# Substitutions in a nanobody against a DUF1830 protein

The starting design is a nanobody that sits against a helix and neighbouring strand of its target, a DUF1830 domain-containing protein from Cyanobacteriota.

Target: MDLSPFDAGEPVDPFEIFLVDLAKAADLCLKPYRHALRFSGEAPTTIGECSDCALLIEARDCDGVRVEQCDLELEIYRSGDDLNLMLSRVRDEQAPMLWHGSHPVWMHPASGERCERPADGAPLEAFCRRIRASLISVDIY

Starting design: QLQLVESGGGLVQAGGSMRLSCAASRNIDDFSVGWHRQAPGKQRELVAKILGTRITYADSVKGRFTISRDNTKNTVYLQMNSLKVEDTAVYYCAAIDFSERRYYWGQGTQVTVSS

In silico complex, binder last:
């Protein structure tokens, strides 16, 4: 019997497809790190339900060593028909957070006041755009 | 890389219970891990899976089967209650590594439910 791990004749859960896409997007956009995903809150039943879909994106260097200062938290929720992503630094409470609805908005986490895109913000915007495209493509909300 | 070893299969009477175990060779806390089965003459089908707190069951086993995990032992369990003859199959443990985009399969364990 061929038990190859890549013999994928079975249907794949759209949420699992999204998680594969998410991990790939993080590695592509947030160089030079590699990323692993964890649920940082209550696990979602579907992405299409509002709030509480929160993912911890853990960064590692090329040797597999954790780089905790590069960890991100991603929240995904729907508000009406609008898909929203919120991306923040786990280890830096003062770092601006990215709210990406139809357009990116940077803000201070504590006050909610808008601010300038930080110097390292362009890769994070690219990451969110890829995530939005993936969520639309897999049609899971 | 990752090895999955199923155990706990065997022969059981209809109405009986059985617990399957899937031991992983390393930490699988951030993997999707689950059970699939293949009955004679049928395609392999999902039975149950667990990812963090998210649990999914096939409709045919809801209320009868329970998936759980013990992270300290890198082990996932399938508790099968109220077994029926149609539950007879080879049961496979499977895991998804999202970061490496890989699936892993165990060798399978036979479960036979006699009437």
């Amino acid at each position: 019997m061929d038990l190859s791990p890549f013999d994928a004749g079975e249907p794949v859960d759209p949420f699992e497809i999204f998680l594969v896409d998410l991990a790939k997007a993080a590695d592509l956009c947030l160089k030079p790190y590699r990323h692993a995903l964890r649920f940082s809150g209550e696990a979602p039943t579907t992405i299409g339900e509002c709030s509480d879909c929160a993912l911890l994106i853990e960064a590692r260097d090329c040797d597999g060593v954790r780089v905790e200062q590069c960890d991100l938290e991603l929240e995904i929720y729907r508000s009406g028909d609008d898909l929203n992503l919120m991306l923040s630094r786990v280890r830096d409470e003062q770092a601006p957070m990215l709210w990406h609805g139809s357009h990116p908005v940077w803000m201070h986490p504590a006050s909610g006041e808008r601010c300038e895109r930080p110097a390292d913000g362009a890769p994070l915007e690219a990451f969110c755009r890829r995530i939005r495209a993936s969520l639309i493509s897999v049609d899971i909300y | 890389q990752l090895q999955l070893v199923e155990s706990g299969g065997g022969l059981v009477q209809a109405g009986g219970s059985m617990r399957l175990s899937c031991a992983a060779s390393r930490n699988i806390d951030d993997f999707s891990v689950g059970w699939h089965r293949q009955a004679p003459g049928k395609q392999r089908e999902l039975v149950a899976k667990i990812l963090g707190t998210r649990i999914t069951y096939a409709d045919s086993v809801k209320g009868r089967f329970t998936i759980s995990r013990d992270n300290t032992k890198n082990t996932v369990y399938l508790q099968m209650n109220s077994l029926k003859v149609e539950d007879t199959a080879v049961y496979y443990c499977a895991a998804i590594d999202f970061s490496e985009r890989r699936y892993y399969w165990g060798q399978g364990t036979q479960v036979t439910v006699s009437s």

All structures and binding effects here are computed, not measured, and may be mistaken. Numbering runs sequentially along each chain, without an antibody scheme.

The binder's CDR2 loop forms salt bridges with target Asp13 and Glu16 and covers Phe15 and Phe39. Its CDR3 lies along the target helix from Glu16 to Lys24.

## Round 1: Thr53Ser, Tyr103Ala, Tyr104Asn

In CDR2, Thr53 grazes target Glu42 and Ala43. In CDR3, Tyr103 rests on target Pro5, while Tyr104 makes no lasting contact. Introducing these substitutions greatly decreases predicted affinity. No reliable pose emerges; losing two aromatic rings may weaken both packing and loop support.

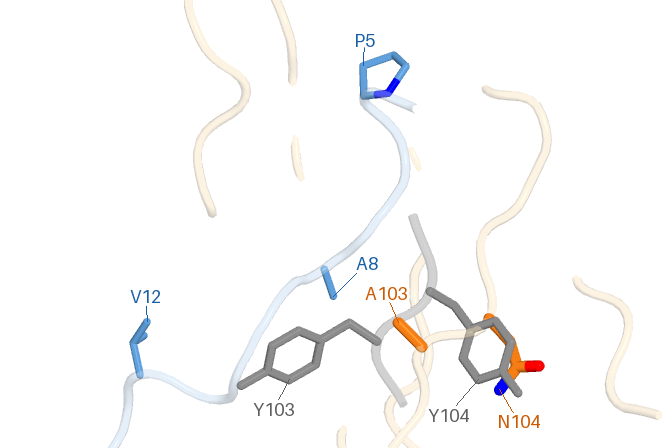
Tyr103Ala and Tyr104Asn, with old side chains gray, new ones orange, and target Pro5, Ala8 and Val12 blue. In every panel, a dashed line is a polar contact in that particular model; the discussion ignores those that don't recur across predictions.

## Round 2: Arg54Ser, Phe98Tyr

CDR2's Arg54 pairs with target Asp13 and leans on Phe15, while CDR3's Phe98 covers target Glu16, Leu19 and Val20. According to the prediction, this variant binds far worse than the start. Its placement is uncertain, but a lost salt bridge or a buried hydroxyl could be costly.

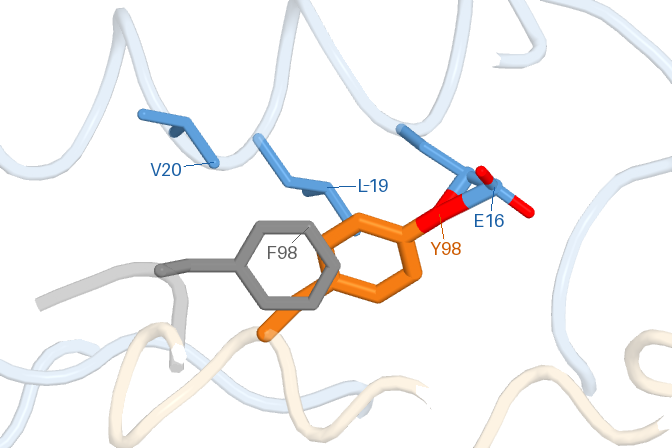
Phe98Tyr beside target Glu16, Leu19 and Val20.

## Round 3: Tyr103Met, Tyr104Trp

Of these binder tyrosines, only Tyr103 steadily touches the target, at Pro5. Incorporating both substitutions is expected to reduce affinity sharply. The model finds no dependable pose, suggesting that hydrophobic bulk alone cannot replace the pair.

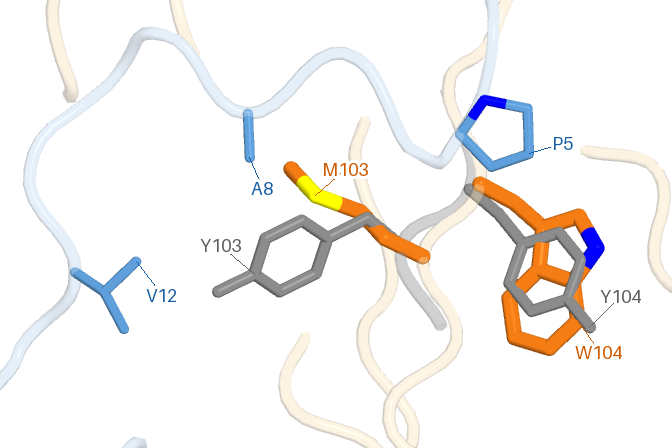
Tyr103Met and Tyr104Trp overlaid on the earlier pose, near target Pro5, Ala8 and Val12.

## Round 4: Ser32His, Arg101Gln

CDR1's Ser32 hydrogen-bonds to target Glu16, and CDR3's Arg101 lies across target Val20 and Lys24. With both replaced, the nanobody is predicted to bind much more loosely. Its position is unresolved; histidine may crowd a small site, and glutamine offers less reach than arginine.

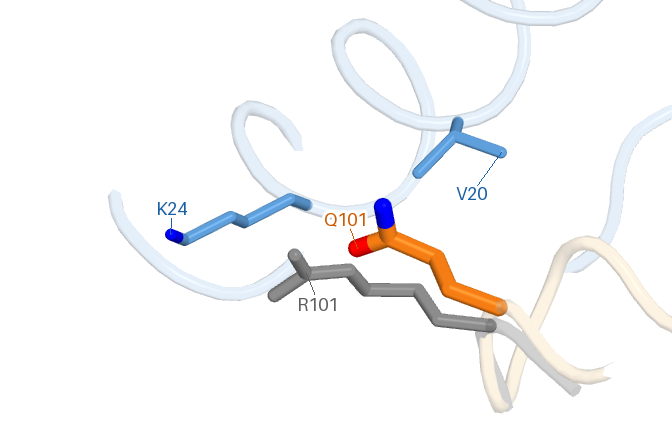
Arg101Gln overlaid on the earlier pose, beside target Val20 and Lys24.

## Round 5: Arg54Leu, Phe98His, Glu100Arg

Binder Arg54 and Glu100 form salt bridges with target Asp13 and Arg34 respectively, and binder Phe98 covers the helix. Introducing the three substitutions greatly lowers computed affinity. No clear pose remains, plausibly because both charge pairs are removed and the ring becomes more polar.

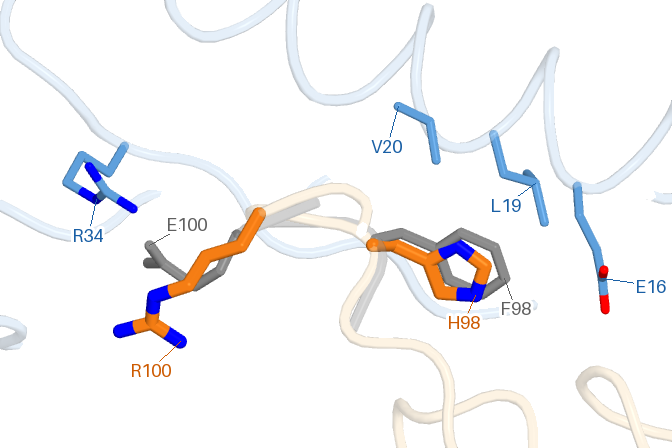
Phe98His and Glu100Arg overlaid on the earlier pose, with target Glu16, Leu19, Val20 and Arg34.

## Round 6: Asp30Asn, Arg101Gln

CDR1's Asp30 touches target Arg38, while binder Arg101 meets the helix. The prediction has this variant binding far worse than the start, with no settled pose. Both substitutions remove a charge, which may weaken electrostatic matching.

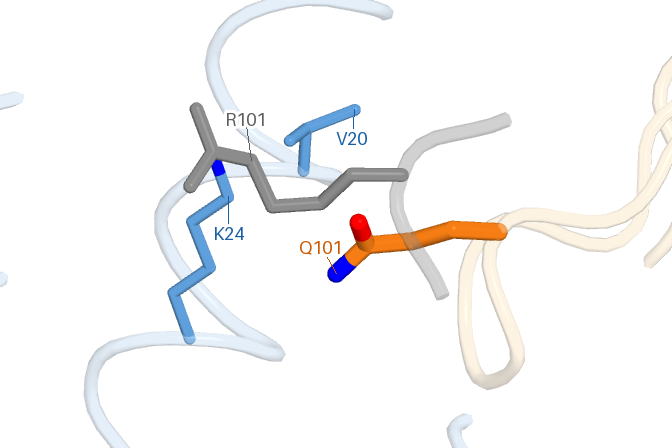
Arg101Gln beside target Val20 and Lys24.

## Round 7: Ser32Ala, Tyr103Trp

Binder Ser32 bonds to target Glu16, and binder Tyr103 contacts target Pro5. Incorporating alanine and tryptophan is expected to reduce affinity. The pose is uncertain, though the missing serine hydroxyl or the larger ring could be responsible.

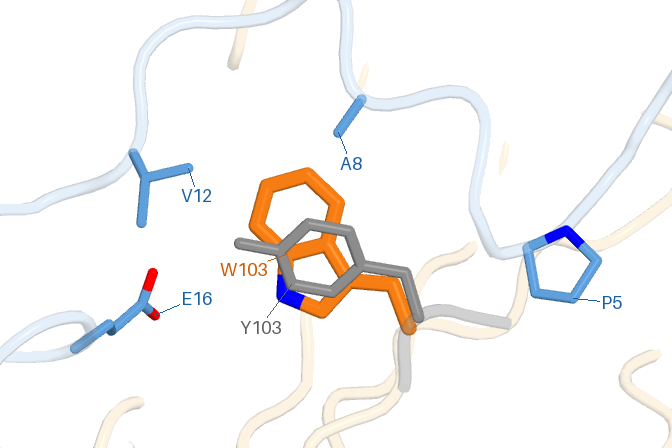
Tyr103Trp overlaid on the earlier pose, near target Pro5, Val12 and Glu16.

## Round 8: Arg54Asn, Arg101His

These binder arginines contact target Asp13 and Phe15, and target Val20 and Lys24, respectively. With both exchanged, modelled binding is much looser and no trustworthy pose appears. Shorter, largely neutral side chains probably suit this acidic surface less well. The start remains the best design so far.

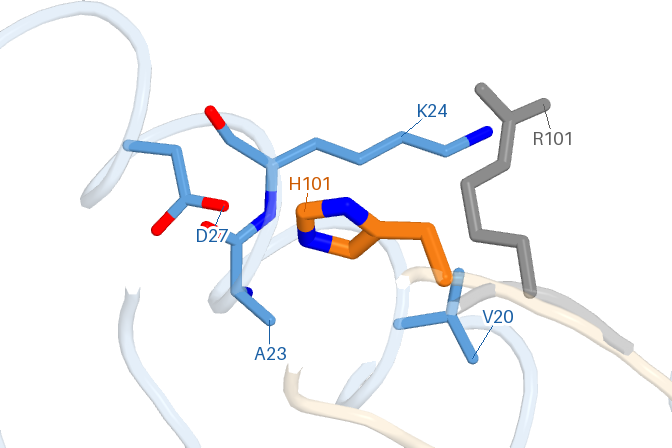
Arg101His beside target Val20, Ala23, Lys24 and Asp27.

## Round 9: Gly52Gln, Ile96Leu

CDR2's Gly52 has no consistent contact, and CDR3's Ile96 only brushes target Glu16. Introducing these substitutions greatly increases predicted affinity, and both are carried forward.

Gln52 packs against target Arg38 and Phe39 and hydrogen-bonds to the latter's backbone, while Leu96 rests on target Glu16. The nanobody shifts, gaining contact with target Phe6 and Ala23 but giving up packing on Pro5 and the salt bridge from binder Lys49 to target Asp13. Filling unused space probably helps, although neither substitution can be credited alone.

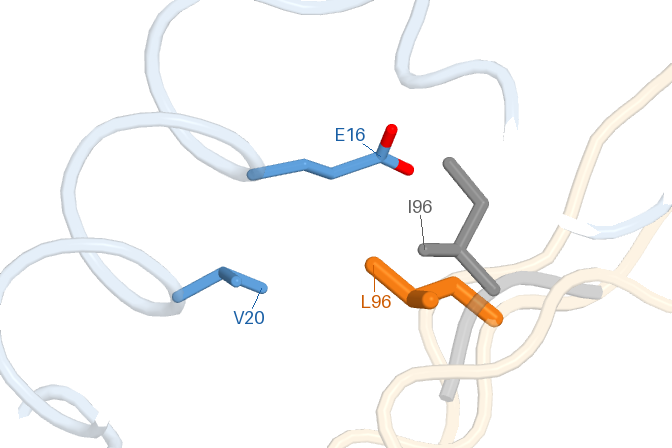
Ile96Leu beside target Glu16 and Val20.

## Round 10: Arg54Tyr, Phe98Tyr

Binder Arg54 now touches target Phe15 and bonds to the backbone of Pro44; binder Phe98 still covers the helix. According to the prediction, the variant binds far worse than the best design so far. It cannot be placed reliably. As in round 2, these two positions change together, so either could be the sensitive one.

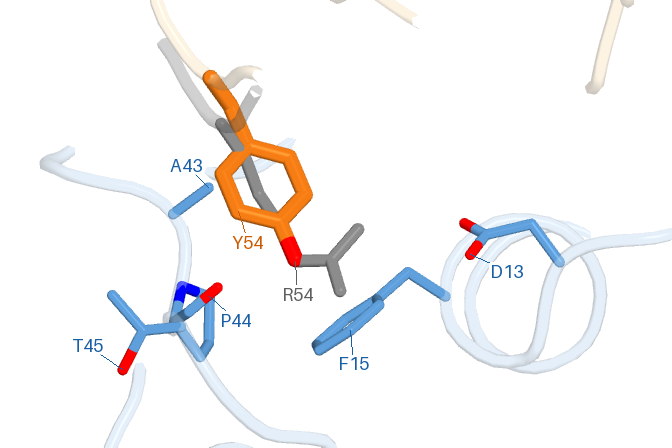
Arg54Tyr overlaid on the earlier pose, near target Asp13, Phe15 and Pro44.

## Round 11: Thr53Ser, Leu96Tyr, Phe98Met

Binder Thr53 bonds to the backbone of target Ala43, while binder Leu96 and Phe98 share target Glu16. Incorporating these substitutions is expected to reduce affinity.

Tyr96 reaches target Pro11, Glu16 and Val20, but Met98 lacks phenylalanine's contact with Val20, and Ser53 merely skims Ala43. Binder Leu51 and Gln52 also stop packing against target Phe39. Together these losses seem to outweigh the added contacts.

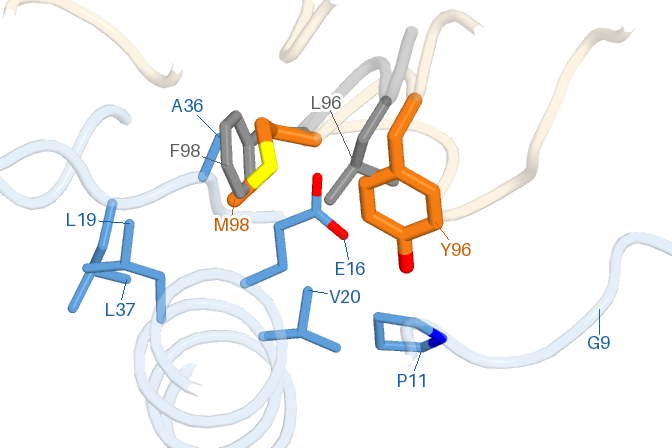
Phe98Met and Leu96Tyr with target Pro11, Glu16, Leu19 and Val20.

## Round 12: Leu96Lys, Tyr103Arg

Binder Leu96 touches target Glu16. Binder Tyr103 now hydrogen-bonds to that glutamate and lies along target Gly9 to Pro11. With this pair replaced, predicted binding is much looser, and no firm pose results. Despite the nearby acids, burying lysine's charge may be expensive.

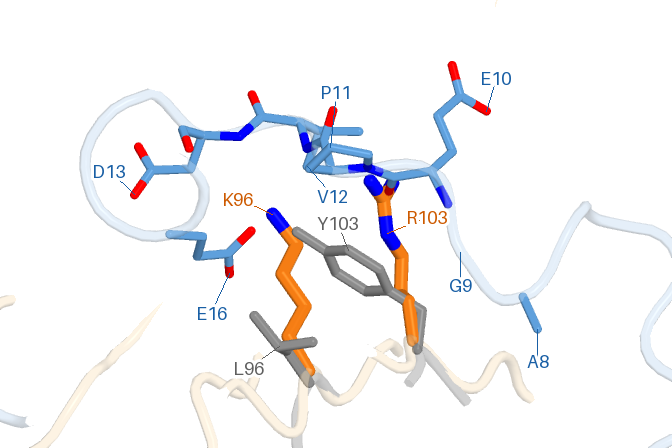
Tyr103Arg and Leu96Lys overlaid on the earlier pose, near target Glu10, Pro11 and Glu16.

## Round 13: Gln52Phe, Ser99Gln, Tyr103Arg

Binder Gln52 contacts target Arg38 and Phe39, CDR3's Ser99 touches target Arg60, and binder Tyr103 bonds to target Glu16. Introducing the substitutions increases predicted affinity, and all three are kept.

The pose shifts again. Phe52 packs against target Phe39 and Ala43, Gln99 touches target Ala36 and makes a backbone hydrogen bond to Arg34, and Arg103 pairs with target Glu10. Binder Arg44 and Lys49 trade some packing for salt bridges to target Asp7 and Asp13 respectively. Aromatic packing and charge matching may both contribute. Tyr103Arg also appears in round 12, showing why a group's outcome cannot be assigned to each member.

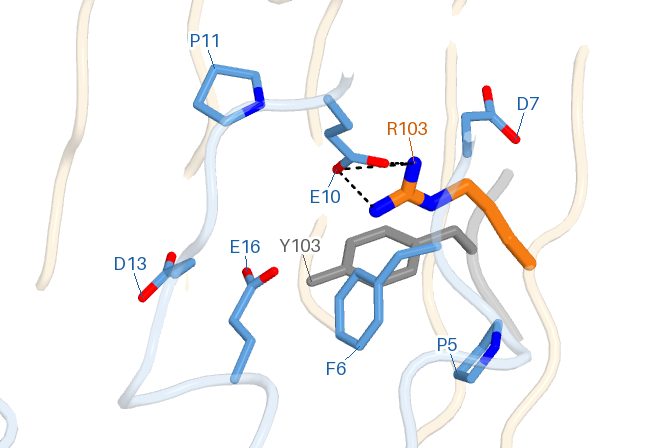
Tyr103Arg near target Asp7, Glu10 and Asp13.

## Round 14: Arg54Tyr, Leu96Pro, Arg102Pro

Binder Arg54 engages target Asp13, Phe15 and Thr45. In CDR3, Leu96 now sits on target Pro5 and Phe6, and Arg102 grazes that proline. The variant is predicted to bind far worse than the best design so far. Its pose is undetermined; tyrosine cannot keep the salt bridge, and two prolines may distort CDR3.

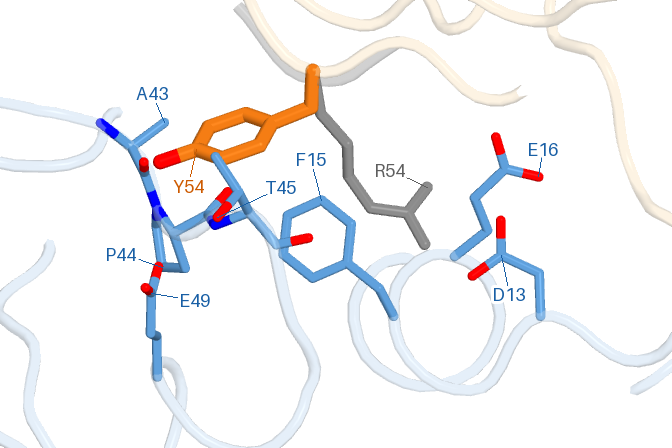
Arg54Tyr overlaid on the earlier pose, near target Asp13, Phe15 and Thr45.

## Round 15: Leu51Pro, Thr53Arg, Arg103Glu

In CDR2, Leu51 covers target Phe15 and Thr53 brushes target Thr45; binder Arg103 pairs with target Glu10. Incorporating these substitutions is expected to cut affinity sharply. No credible pose remains. Proline may deform CDR2, and glutamate would probably repel target Glu10.

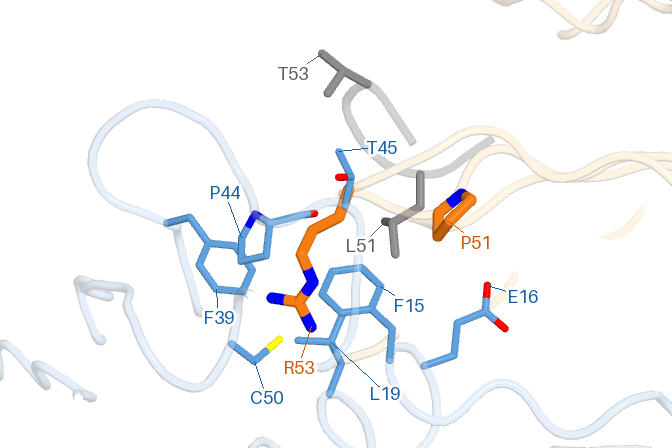
Thr53Arg and Leu51Pro overlaid on the earlier pose, near target Phe15, Phe39 and Thr45.

## The resulting design and what the target favors

The best design overall comes from round 13. It carries Gly52Phe, Ile96Leu, Ser99Gln and Tyr103Arg, has a confidently modelled interface, and is predicted to bind far better than the start.

Final design: QLQLVESGGGLVQAGGSMRLSCAASRNIDDFSVGWHRQAPGKQRELVAKILFTRITYADSVKGRFTISRDNTKNTVYLQMNSLKVEDTAVYYCAALDFQERRRYWGQGTQVTVSS

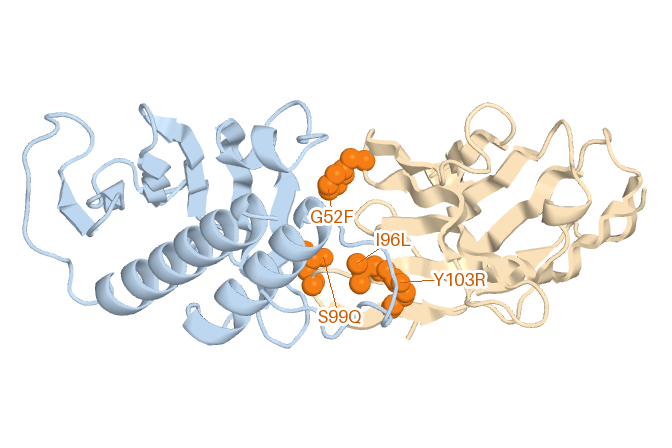
The final complex, with the target pale blue, the binder pale orange, and side chains that differ from the start as orange spheres.

The predictions favor a hydrophobic centre: binder Leu51 on target Phe15, Phe52 on target Phe39, Leu96 on target Pro5 and Phe6, and Phe98 on target Leu19 and Val20.

Around it they favor complementary charges. Binder Arg44, Lys49, Arg54, Arg101 and Arg103 meet the target's Asp7, Glu10, Asp13, Glu16 and Asp27, while binder Asp30 and Glu100 pair with target Arg38 and Arg34. The binder's small Ser32 adds a hydrogen bond to target Glu16.

They disfavor neutralizing or reversing the binder's paired charges, replacing Phe98, and putting proline into the contact loops. Because every variant combines substitutions, these preferences for individual positions remain inferences.